# A nanobody at the helices and tail of PatD

A glutamate near the end of the target's last helix lies between a tyrosine-bearing helix and a short acidic tail, within reach of two nanobody loops. The target is the heterocyst frequency control protein PatD from Oscillatoriales. All structures and effects on binding here are computed, and none has been tested experimentally.

Target: MLPEIHRQHYQRLYELLERLRQIALPETIPDRATLSKALPEVWQFFQEKILSLPADELDRQTASRVQSYQIEMHKQLKLLDTDVMFLQASRQPATIQQRQAQLGDRIKTLMGYCEAVLGSEE

Starting nanobody: EVQLVESGGGLVEAGGSLRLSCVASGLTFEDYSMAWFRQVPGQEREFVSHIGAYSGRTYYADSVKGRFTISRDNAKNAMYLQMNELKPDDTAVYYCAAARGFVRKPSRPEKYEFWGQGTQVTVSS

Predicted starting complex, target first:
Amino acid sequence: MLPEIHRQHYQRLYELLERLRQIALPETIPDRATLSKALPEVWQFFQEKILSLPADELDRQTASRVQSYQIEMHKQLKLLDTDVMFLQASRQPATIQQRQAQLGDRIKTLMGYCEAVLGSEE
Amino acid sequence: EVQLVESGGGLVEAGGSLRLSCVASGLTFEDYSMAWFRQVPGQEREFVSHIGAYSGRTYYADSVKGRFTISRDNAKNAMYLQMNELKPDDTAVYYCAAARGFVRKPSRPEKYEFWGQGTQVTVSS
């Protein structure tokens, strides 16, 4: 089980990711300006509030598991940058929809990592 | 209109197996955490199992761990409960339930927004 401060920060990241997903839904016209502002905010939160969490409060097994998810989150965020770049360069409707779907799938993967770290109480 | 429809209940001898299904409509299924609860008349609903929306992480009541397996198939908008080594104490009406997104306390019935009508499971000695 996570300390409450860790839990609060992963819950906030989950909420930021959900908001980012809503900006780029495939059935909508993408709000490119809002998307360009939102992605850096997710990065800043990840770097300042997730990667900075003290691991010494966690037992060894939990610390290893959380570190593995943080590594995967970091990898996915780098790929998300590329997804957004391709979406922002797209002009044809079919290409835009394809890019939005790929971006949405990656965000859902990141949200799943947050859920796995948070874990539900028994 | 959101609907959750359970099926697969019935009468089975102790030690037997059943597989329950819950098919959802009227919601974006992949965004919902799903759960099974059960109820014996005159008692409160008892948590059985939960599966997370995006992570797919599973949780079980102690009374069913090792015997029951929850799963989901987002392509079919369906959740399943494989029940093995059934005991007379497993006799109940089984309900599927849905909550949007992450559920911190999956055993709390008030966390779930939508409920099915239930399917009867009866385990004979």

Numbering runs sequentially along each chain, without an antibody scheme. That glutamate is the target's E115, and the tail spans G119 to E122. Each candidate edits the best design so far and is compared with it.

## CDR3 and the acidic tail

Can you tell me whether binding gets worse or better with R104S?

Prediction: Better, most likely. In CDR3, R104 forms salt bridges with the target's E4 and E121 but lies near its positive R7. Serine gives up the bridges and keeps the backbone hydrogen bond to E121, while the binder's K105 and S107 gain contact with E122. Less repulsion and a better-seated tail may explain the gain. R104S is carried forward.

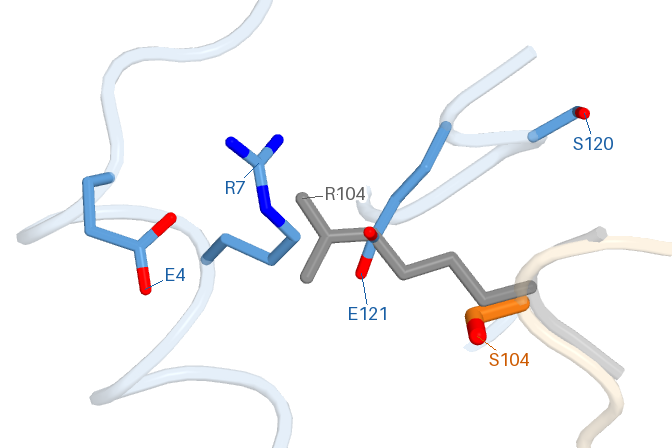
R104S beside target E4, R7, S120 and E121, with the old side chain gray, the new one orange and target residues blue. The close-ups each come from a single predicted structure, whose polar contacts are dashed; the text follows the consensus of the predictions, so the two can differ.

## The loops against the helices

Does S55Y improve or worsen binding?

Prediction: It worsens it greatly. In CDR2, S55 packs against the target's G112 and hydrogen-bonds to E115 through both side chain and backbone. With tyrosine, no reliable binding arrangement emerges, so the contacts cannot show why it fares badly in this setting.

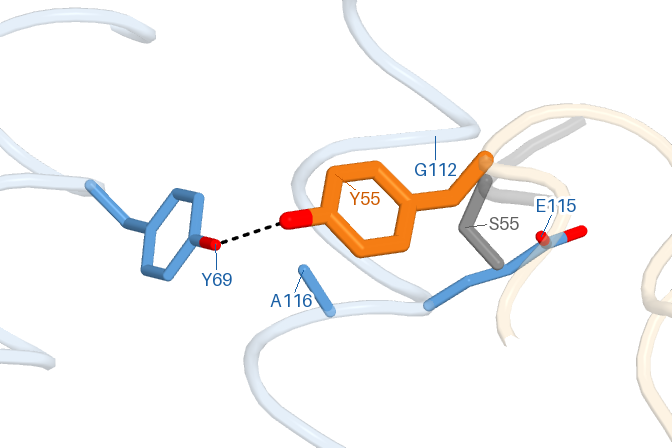
S55Y with target Y69, G112, E115 and A116.

Could you tell me whether G101S improves affinity?

Prediction: No, affinity drops. G101 in CDR3 only grazes the target's Y14 and E115. Serine adds a hydrogen bond to Y14, but perhaps the loop needs glycine's small size or flexibility more.

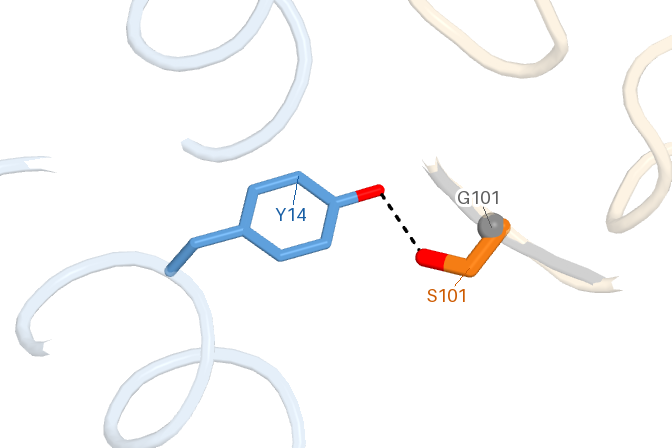
G101S beside target Y14.

Is binding worse or better with Y54S?

Prediction: Much worse, most likely. Y54 in CDR2 rests against the target's Y14, K108, M111 and E115 and hydrogen-bonds to R21. Serine forms hydrogen bonds with K108 and E115 but reaches neither Y14 nor R21. Those polar contacts apparently cannot replace a ring spanning both helices.

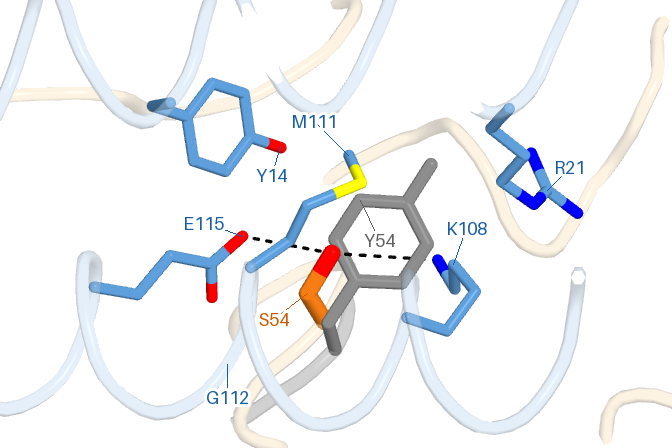
Y54S with target Y14, R21, K108, M111 and E115.

Does Y54R/P106N improve or worsen binding?

Prediction: It worsens it sharply, leaving no dependable model of the complex. Arginine brings positive charge near the target's R21 and K108, while asparagine replaces a CDR3 proline that rests on the target's S120. Either edit could be responsible.

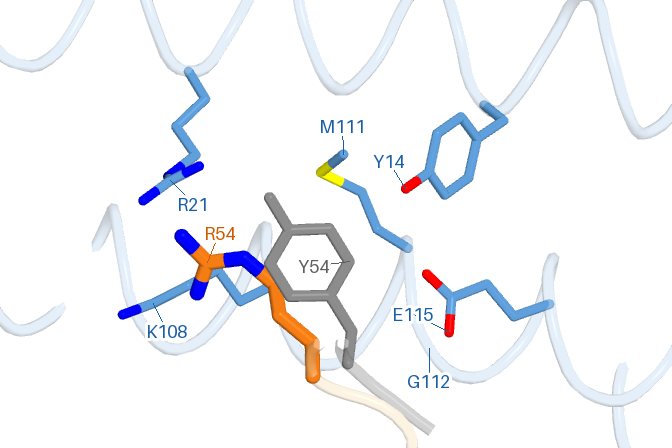
Y54R, laid onto the earlier design's pose, with target Y14, R21, K108 and E115.

Would Y54W raise the affinity for the target?

Prediction: No, affinity falls steeply, and the binder's placement becomes uncertain. Tryptophan is aromatic but bulkier, and lacks the hydroxyl that reaches the target's R21. Aromatic character alone seems insufficient.

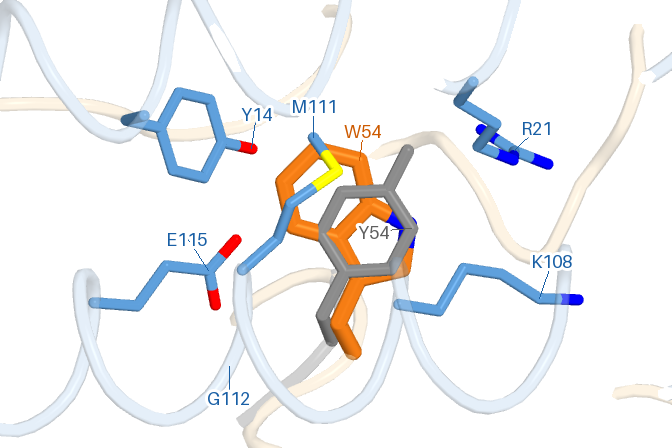
Y54W, laid onto the earlier design's pose, with target Y14, R21, K108 and M111.

Does binding get worse or better with E30P/D31Q?

Prediction: Far worse, most likely, with no convincing fit. In CDR1, E30 forms salt bridges with the target's R21 and K108, and D31 with R21. The edits remove both negative charges, and proline also constrains the backbone, so the causes cannot be separated.

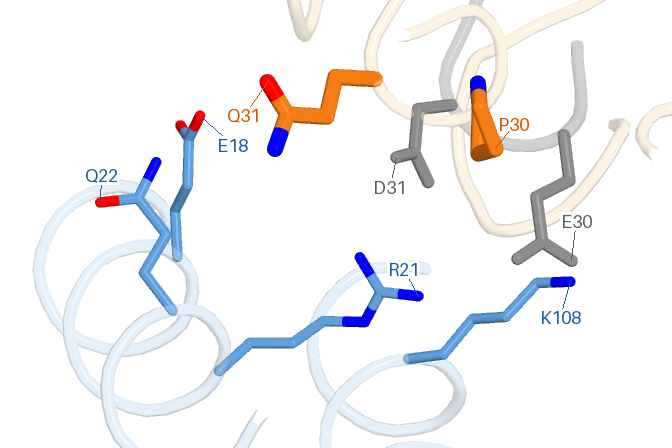
E30P/D31Q with target E18, R21, Q22 and K108.

Can you tell me whether Y54H improves or worsens binding?

Prediction: It worsens it greatly, and no trustworthy complex forms. Histidine's smaller, more polar ring probably cannot both cover the target's Y14 and M111 and reach R21 as tyrosine does.

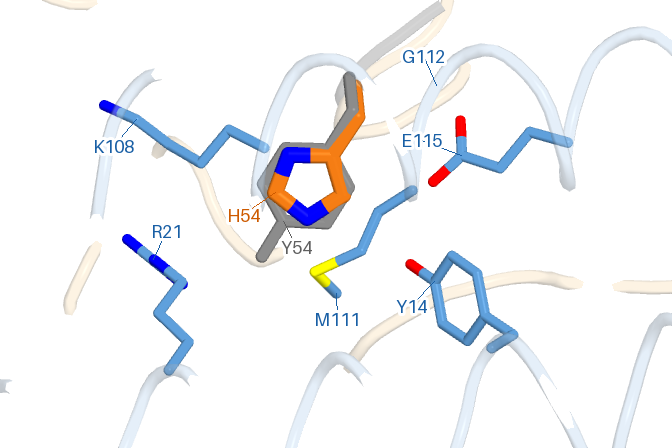
Y54H with target Y14, R21, M111 and E115.

Does G101V improve this binder's affinity?

Prediction: No, affinity drops a long way, and the binder finds no settled position. Valine puts a branched side chain where glycine skims the target's Y14. That it fares worse than serine suggests little room or little tolerance for a stiffer backbone.

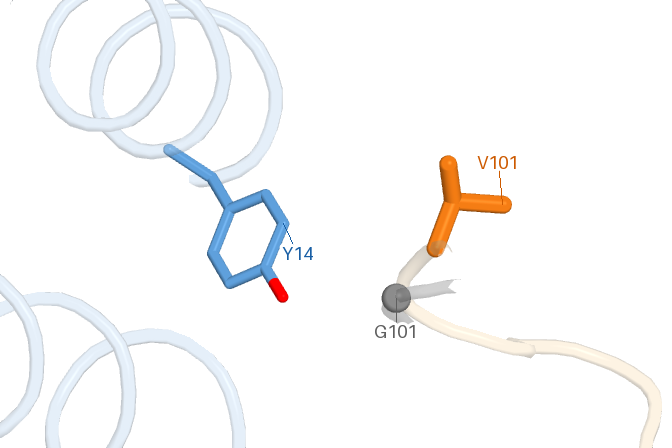
G101V beside target Y14.

Is binding worse or better with S55Y/F102Y?

Prediction: Better, most likely. The binder's Y55 trades serine's side-chain bond to the target's E115 for a hydrogen bond to Y69 and packing on A116. In CDR3, Y102 keeps phenylalanine's packing on the target's Y14, E115 and L118, and adds hydrogen bonds to R7 and the G119 backbone.

Since S55Y alone does badly, Y102 may steady an arrangement in which Y55 fits, though F102Y is never tried alone. Both edits are carried forward.

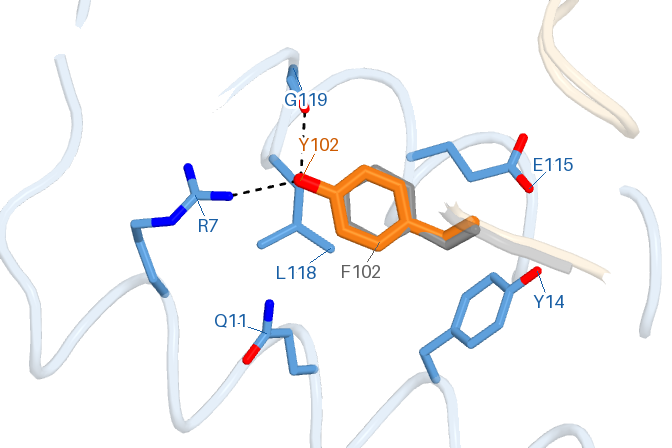
F102Y with target R7, Y14, E115, L118 and G119.

## The center and rim of the site

Does Y59L improve or worsen binding?

Prediction: Neither; it looks neutral. In the best design so far, Y59 of CDR2 has no consistent target contact, and leucine only brushes the target's S120. Little seems to depend on this ring, and Y59 stays.

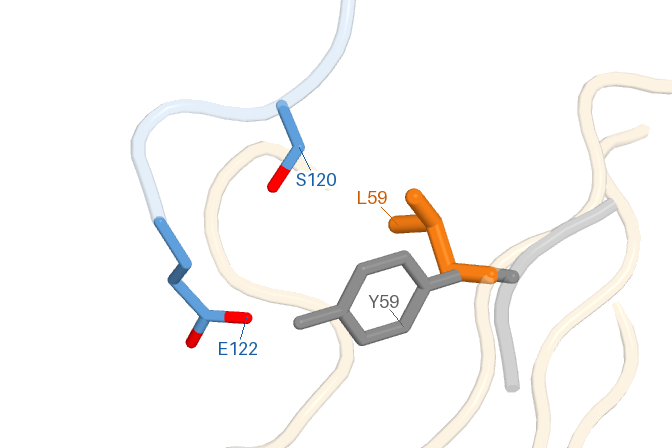
Y59L near target S120 and E122.

Could you tell me whether Y54Q/Y59F improves affinity?

Prediction: No, affinity falls sharply, with no reliable placement. Glutamine removes the ring lying against the target's Y14 and M111, while phenylalanine removes a peripheral hydroxyl. The earlier single edits make Y54Q the likelier cause.

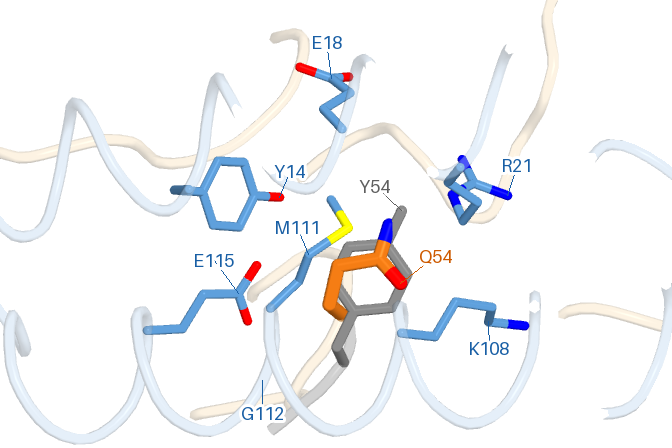
Y54Q with target Y14, R21, K108, M111 and E115.

Does binding get worse or better with Y102F/S104R?

Prediction: Much worse, most likely. Phenylalanine loses the hydrogen bonds to the target's R7 and G119. Arginine regains salt bridges to E4 and E121 but again approaches R7, and the binder's K105 and S107 lose contacts with E122. This also pairs Y55 with F102, a combination that fared badly before.

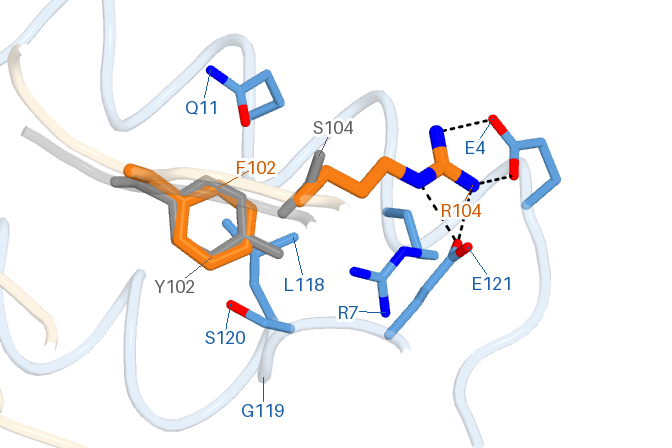
Y102F/S104R with target E4, R7, G119 and E121.

Does Y54F/S107E improve or worsen binding?

Prediction: It worsens it greatly, leaving the complex unresolved. Phenylalanine lacks the hydroxyl that bonds to the target's R21. In CDR3, glutamate replaces a serine bonded to the target's E122, potentially setting like charges together. Neither effect is isolated.

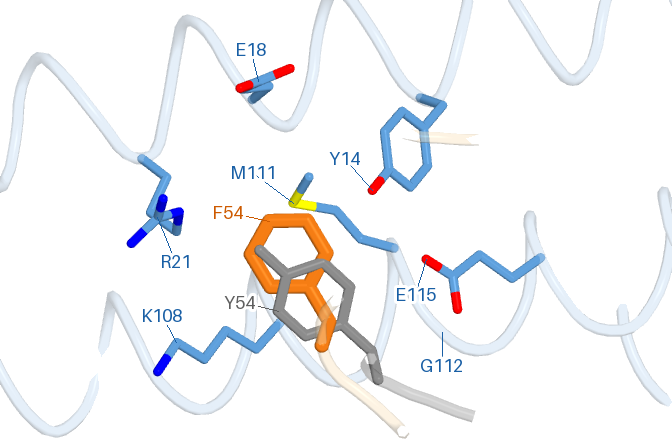
Y54F with target Y14, R21, K108 and M111.

Would S33A/S104R improve the affinity?

Prediction: No, affinity drops. Position 33 in CDR1 makes no lasting target contact with either side chain. R104 restores its salt bridges and hydrogen-bonds to the target's Q11, yet again sits near R7. Arginine is the likelier culprit, although S33A could affect the loop indirectly.

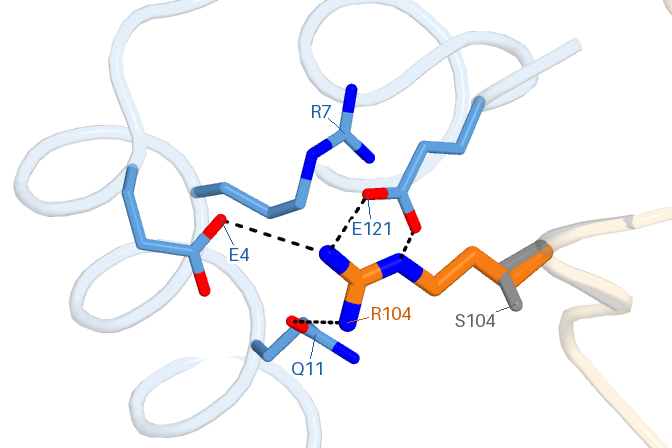
S104R with target E4, R7, Q11 and E121.

Is binding worse or better with R57M?

Prediction: Better, most likely. In CDR2, R57 packs on the target's A116 and hydrogen-bonds to its backbone, but lies near the positive R65. Methionine keeps the packing without the bond or the charge, and the binder's Y55 gains contact with the target's Y113. Relief from repulsion plausibly outweighs the lost bond. R57M is carried forward.

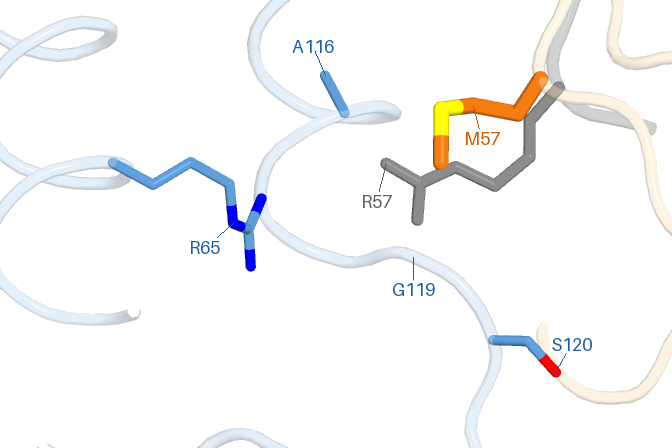
R57M with target R65, A116, G119 and S120.

Does Y55S/Y102F improve or worsen binding?

Prediction: It worsens it. S55 regains its side-chain bond to the target's E115 but loses Y69, Y113 and A116, and F102 cannot hydrogen-bond to R7. A new salt bridge between the binder's R108 and the target's E122 does not compensate, supporting the value of the paired tyrosines.

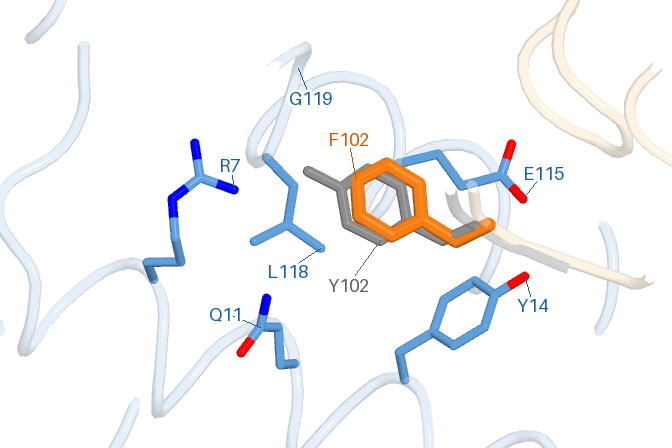
Y102F with target R7, Y14, L118 and G119.

Can you tell me whether Y55Q/G101S improves affinity?

Prediction: No, affinity drops steeply. Glutamine still packs on the target's G112 and A116 but loses Y69 and Y113, while S101 presses on the target's Y14. G101S is already unfavorable alone, and losing the ring probably adds to the cost.

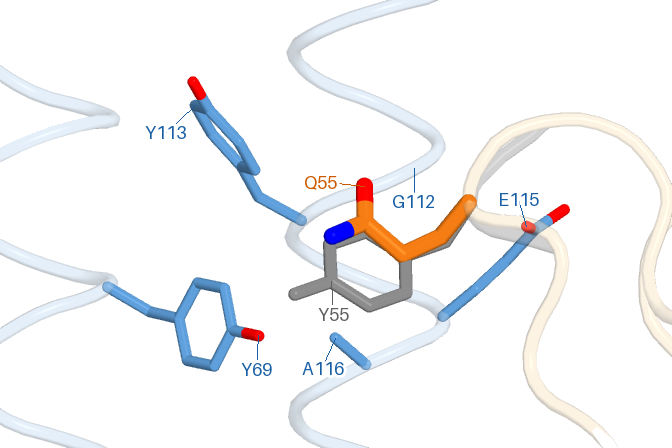
Y55Q with target Y69, G112, Y113 and A116.

## The whole interface

The best design overall carries S55Y/R57M/F102Y/R104S. It is predicted to bind far better than the starting nanobody, with a confidently modeled interface.

Final nanobody: EVQLVESGGGLVEAGGSLRLSCVASGLTFEDYSMAWFRQVPGQEREFVSHIGAYYGMTYYADSVKGRFTISRDNAKNAMYLQMNELKPDDTAVYYCAAARGYVSKPSRPEKYEFWGQGTQVTVSS

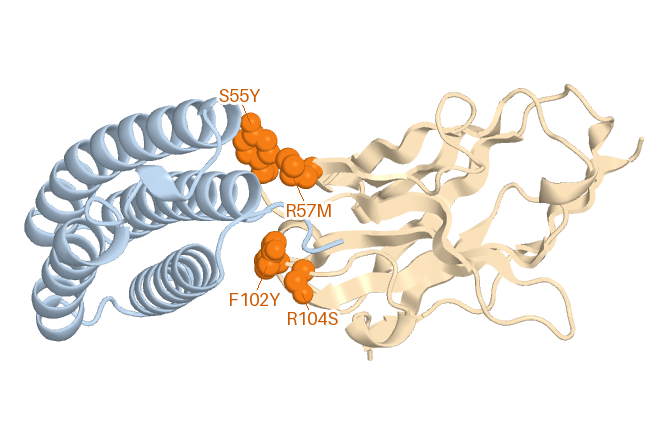
The final complex, with the target pale blue, the binder pale orange and side chains that differ from the start as orange spheres.

What does this target want from a binder?

The predictions favor tyrosine at binder position 54, spanning the target's Y14, K108, M111 and E115 and bonding to R21. Every candidate replacing it fares far worse. They also favor tyrosines at 55 and 102 together, the first reaching the target's Y69 and Y113, the second its R7, Y14 and L118. Glycine suits position 101, while position 59 tolerates leucine.

Around that core, the predictions favor keeping the binder's acidic E30 and D31 opposite the target's K108 and R21, and S107 by the target's E122, though these are only changed in paired edits. Uncharged methionine at 57 and small serine at 104 are preferred. The features to avoid are added bulk at 101, Y55 without Y102, and arginine near the target's R7 or R65, even where it offers salt bridges or hydrogen bonds.